The binder, a nanobody, covers a mostly helical surface on a HEPN domain-containing protein from Cyanobacteriota. Charged side chains lie there beside a patch of alanine, leucines and tyrosines. All structures and binding outcomes described here are computed rather than measured.

Target sequence: MNCQQQNLMSKATESLEAAKLLRDNQYFDYSVSRAYYTMFYLAEAFLEGEAKTFSSHTAVISAFGRDFAKLGKVPREFHRFLIDAQSLRQTGDYGKFQAISAYQANQQIENATKFLTFARDYFKEF

Starting binder: DVQLVESGGGLVQPGGSLRLSCAASESKFSSYAMAWYRQGPGEQRELVAVILRDGDTDYADSVKGRFTISRDNAKNMVYLLMSNLRPEDTAVYYCNRLGKGPWGQGTQVTVSS

Numbering runs sequentially along each chain and follows no antibody scheme. Each candidate is compared with the parent sequence, the best design up to that point.

## Candidate 1: G99H

Taken on its own, G99H appears to disfavor predicted binding strongly. The binder's G99, in CDR3, only grazes target N25, and with histidine no reliable complex emerges. So slight a contact explains little, although the loop may need glycine's small size or flexibility.

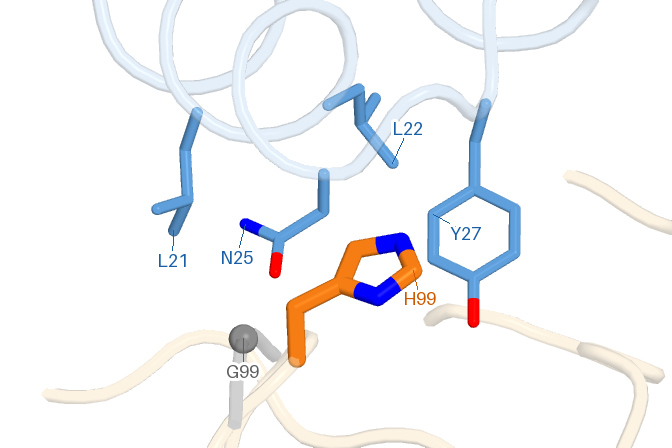
G99H overlaid on the parent pose near target L21, L22, N25 and Y27, with the old side chain gray, the new one orange and target residues blue. These views use one predicted model apiece and draw its polar contacts as dashes; only those that persist from model to model count as bonds in the text.

## Candidate 2: R53A

R53A is a large predicted loss for binding. In CDR2, the binder's R53 forms salt bridges with target E14 and E17, and also rests against E14 and makes a backbone hydrogen bond with it. Alanine has neither the charge nor the reach to bridge these acids, which may be why its placement is uncertain.

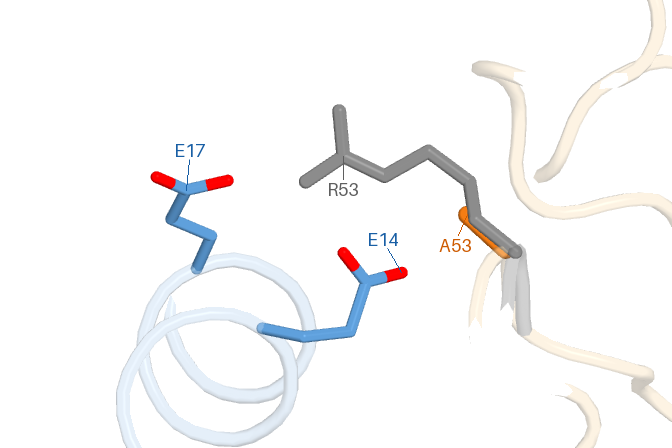
R53A overlaid on the parent pose beside target E14 and E17.

## Candidate 3: D56V

With D56V, the binder is likely far looser than the parent sequence, according to the prediction. Its CDR2 residue D56 pairs with target K11 and R34 and hydrogen-bonds to target Y41. Valine offers these polar groups no partner, a plausible reason that no dependable pose is found.

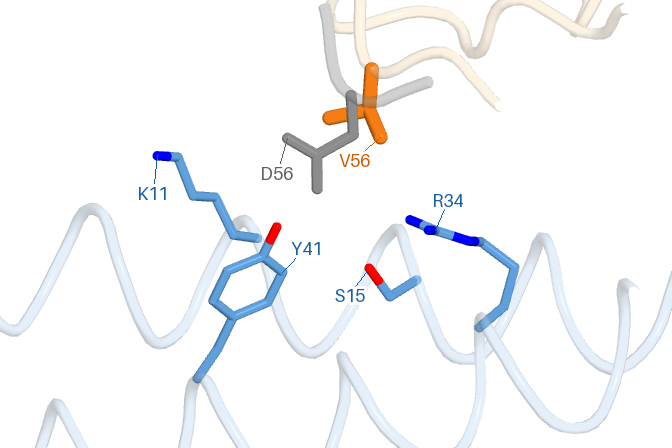
D56V with target K11, S15, R34 and Y41.

## Candidate 4: L98F

The L98F candidate is predicted to bind much more weakly than the parent sequence. The binder's L98, in CDR3, nestles against target L21 and L22. Phenylalanine is also hydrophobic, yet its complex is unresolved, suggesting that a flat ring fits less well than a branched chain.

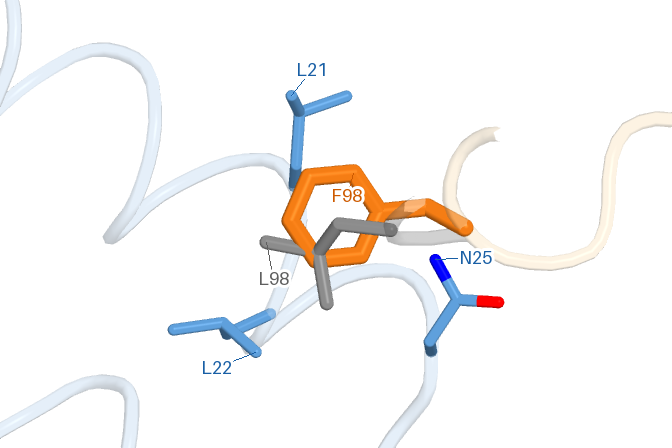
L98F with target L21, L22 and N25.

## Candidate 5: T57Y

If T57Y is made, the parent sequence is expected to remain much the better binder. T57, in the binder's CDR2, hardly meets target R34, and the tyrosine variant cannot be placed with confidence. The contacts do not account for this loss.

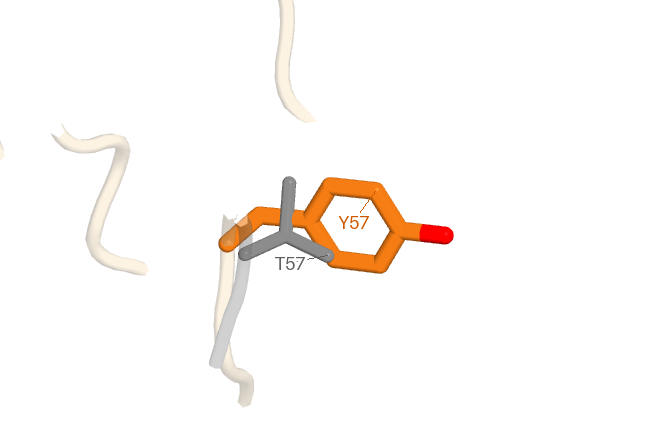
T57Y, with no target residue near enough to be drawn.

## Candidate 6: R53L/D54N

The R53L/D54N variant binds the target far worse in the model. It removes the charges that link binder R53 to target E14 and E17, and binder D54 to target K11, and no trustworthy pose remains. Since R53A alone is so damaging, the result says little about D54N itself.

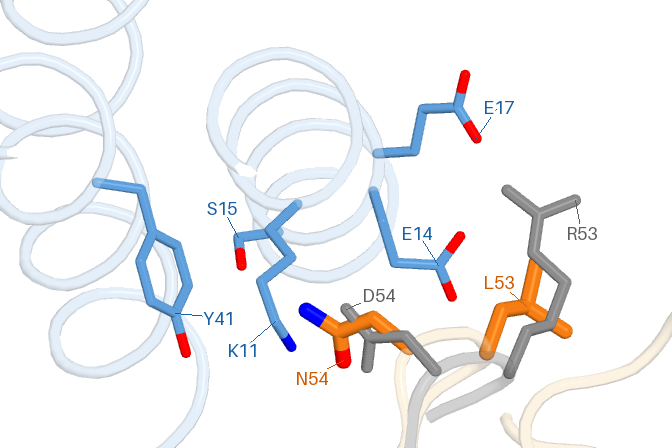
R53L/D54N overlaid on the parent pose near target K11, E14 and E17.

## Candidate 7: L98W

By itself, L98W appears to weaken predicted binding sharply. Tryptophan puts a still larger ring where the binder's leucine meets target L21 and L22, and the complex is again uncertain. Hydrophobic bulk alone seems insufficient here.

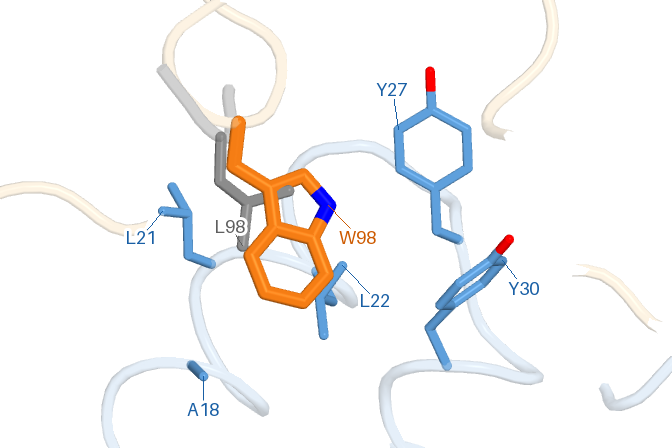
L98W overlaid on the parent pose near target L21, L22 and Y27.

## Candidate 8: D56L

D56L amounts to a heavy loss in computed binding. Leucine resembles aspartate in outline but cannot make its polar bonds to target K11, R34 and Y41. As with valine, no convincing pose appears, which points to a need for polar atoms.

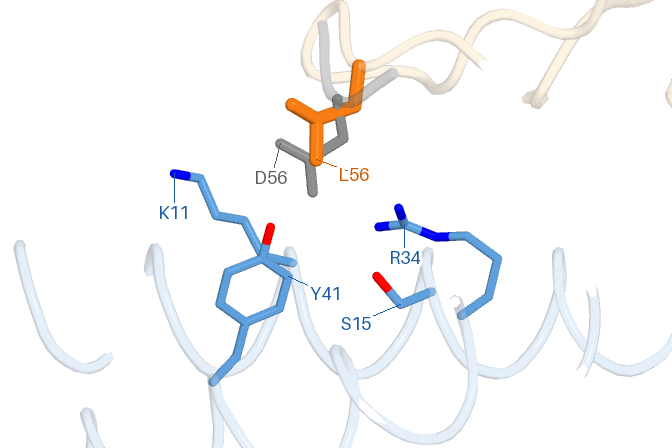
D56L with target K11, S15, R34 and Y41.

## Candidate 9: D56R/D58Y

For D56R/D58Y, the modelled outcome is a far looser binder. In the parent sequence both CDR2 aspartates pair with target R34, and D58 also lies against target Y30. The edits remove both acids and bring a positive charge toward target K11 and R34. Either could explain why the binder finds no reliable position.

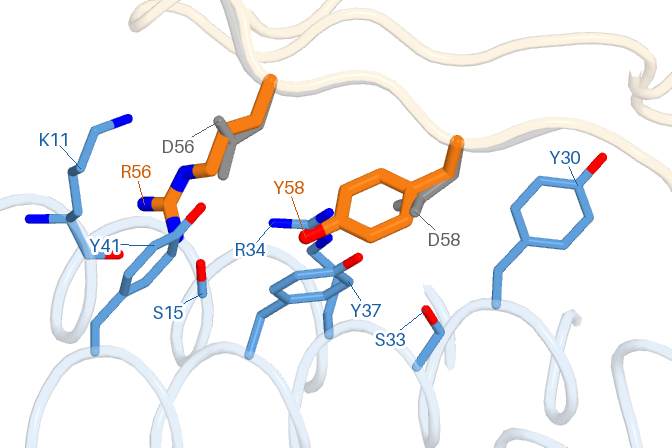
D56R/D58Y overlaid on the parent pose near target K11, Y30, R34 and Y41.

## Candidate 10: R53N

Carrying R53N, the binder is predicted to hold the target much more weakly. Asparagine can hydrogen-bond, but it is short and neutral, and its pose is doubtful. Polarity alone does not seem to replace arginine's salt bridges to target E14 and E17.

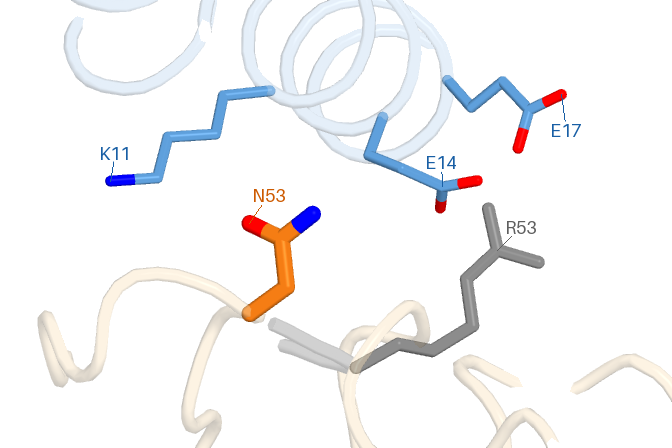
R53N with target K11, E14 and E17.

## Candidate 11: L52Y/R53Y

Should L52Y/R53Y go ahead, the parent sequence is expected to outperform it by a wide margin. The binder's L52, in CDR2, sits against target A18 and R34, next to the salt bridges of its R53. The two tyrosines give no credible complex. Losing arginine could suffice, so the effect of L52Y is unknown.

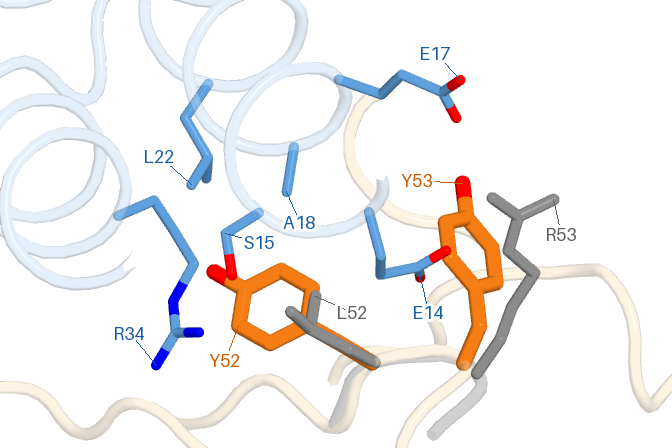
L52Y/R53Y overlaid on the parent pose near target E14, E17, A18 and R34.

## Candidate 12: D58N

The D58N variant is modelled as binding far worse. Asparagine keeps roughly the shape that lies against target Y30 but gives up the charge that pairs with target R34. No secure pose results, suggesting that this salt bridge matters. The starting binder remains the parent sequence.

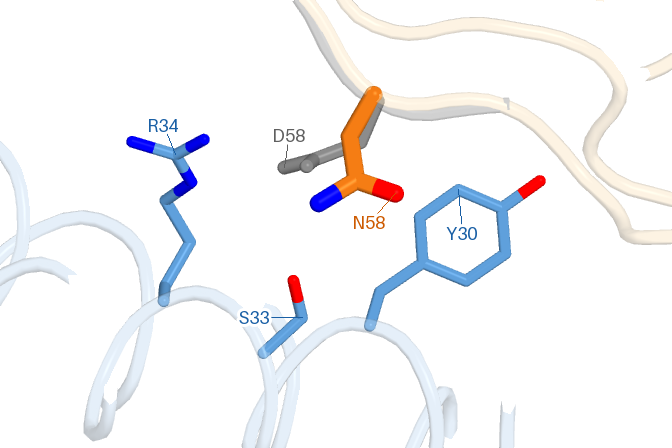
D58N overlaid on the parent pose near target Y30, S33 and R34.

## Candidate 13: D56Q/D58E

Taken together, D56Q/D58E appears to favor predicted binding. The binder's Q56 gives up aspartate's salt bridges but hydrogen-bonds to target R34, Y41 and the backbone of K11, while lying against K11 and Y41. Its E58 keeps the Y30 contact and R34 salt bridge, and adds a hydrogen bond to target S33.

Elsewhere, binder L52 loses contact with target R34, and binder D54 loses its bridge to target K11 and settles against the like-charged target E14. The longer side chains presumably gain enough to offset this, though neither edit is tested alone. Both are carried forward in the new parent sequence.

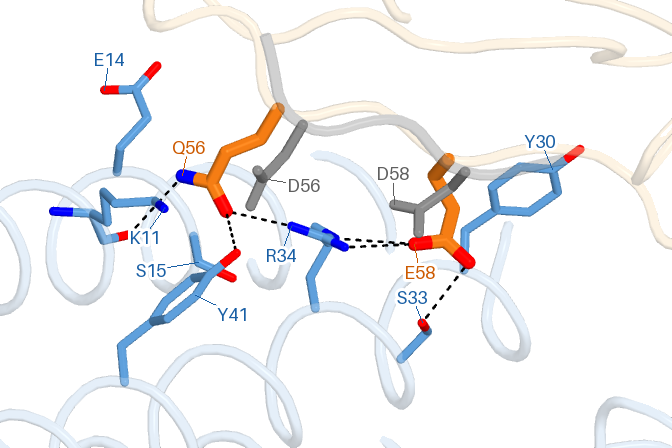
D56Q/D58E with target K11, Y30, S33, R34 and Y41.

## Candidate 14: R53K/T57E

R53K/T57E is a steep loss for predicted binding. The binder's K53 keeps the contact and backbone hydrogen bond with target E14, but neither salt bridge to E14 or E17 survives. Its E57, like threonine, only brushes target R34. Arginine's broad guanidinium group may be needed to span both acids, although T57E could share responsibility.

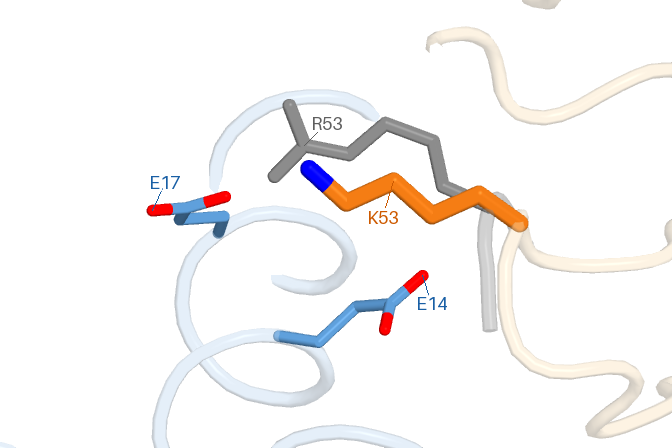
R53K with target E14 and E17.

## Candidate 15: A33I

With A33I, the prediction is a binder far tighter than the parent sequence. The binder's A33, in CDR1, has no steady contact with the target, whereas isoleucine reaches target A18 and L21. Binder L52 also regains its contact with target R34. The larger side chain probably fills a gap over the nonpolar patch, and A33I joins the parent sequence.

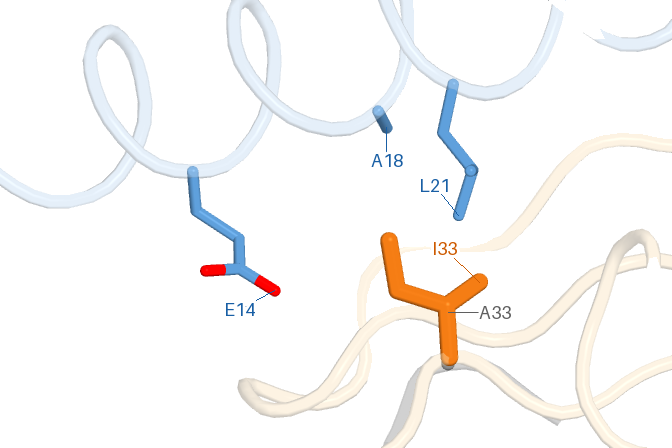
A33I with target E14, A18 and L21.

## Candidate 16: L98Q

The L98Q candidate is computed to bind much more weakly than the parent sequence. The binder's L98 by now touches target L21, L22 and Y27, and glutamine retains only L21. Binder Q56 also stops resting against target K11. Alongside the aromatic edits, this suggests that the site needs both leucine's shape and its nonpolar character.

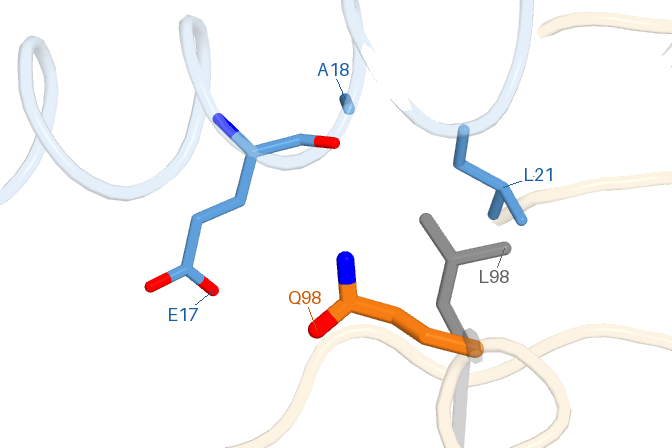
L98Q near target E17, A18 and L21, with the parent binder overlaid on the new pose.

## Candidate 17: E58Y

If E58Y is adopted, the parent sequence is predicted to be by far the stronger binder. The binder's E58 engages target Y30, S33 and R34. With tyrosine the pose changes, and the residue lies against target P75, F78, K114 and F118, hydrogen-bonding to the backbone of the last two. These contacts probably reflect a binder displaced by the loss of its acidic anchor.

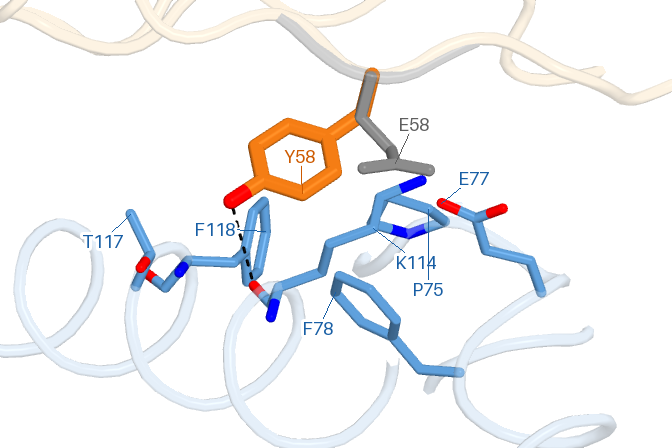
E58Y near target P75, F78, K114 and F118, with the parent binder overlaid on the new pose.

## What the target asks of a binder

The best design overall is A33I/D56Q/D58E. It is predicted to bind far better than the starting binder, and its interface is modelled with confidence.

Final binder: DVQLVESGGGLVQPGGSLRLSCAASESKFSSYIMAWYRQGPGEQRELVAVILRDGQTEYADSVKGRFTISRDNAKNMVYLLMSNLRPEDTAVYYCNRLGKGPWGQGTQVTVSS

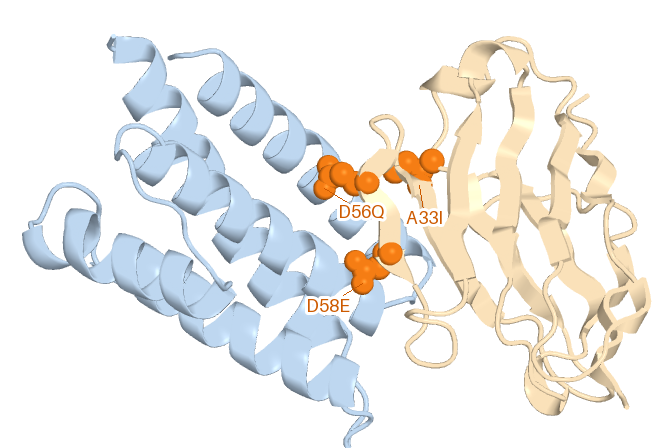
The final complex, with the target pale blue, the binder pale orange and the side chains changed by A33I/D56Q/D58E as orange spheres.

In the binder's CDR2, the predictions favor arginine at 53 for target E14 and E17, and an acid at 58 for target R34. Position 56 suits a hydrogen-bond acceptor facing target K11, R34 and Y41, with Q56 and E58 the best pair tried. Over the target's nonpolar patch, they favor branched aliphatic side chains: binder I33 on A18 and L21, and binder L98 on L21, L22 and Y27.

Binder L47, V50 and A60 meet target Y30, and binder K64 pairs with target D93, but these positions are untested. So is any remedy, in the final design, for the like charges of binder D54 near target E14 and binder D61 near target D93.

The predictions argue against replacing binder R53, removing the charge at 58, making 56 hydrophobic, or putting an aromatic ring or glutamine at 98. They also favor keeping binder T57 and G99, although both scarcely touch the target.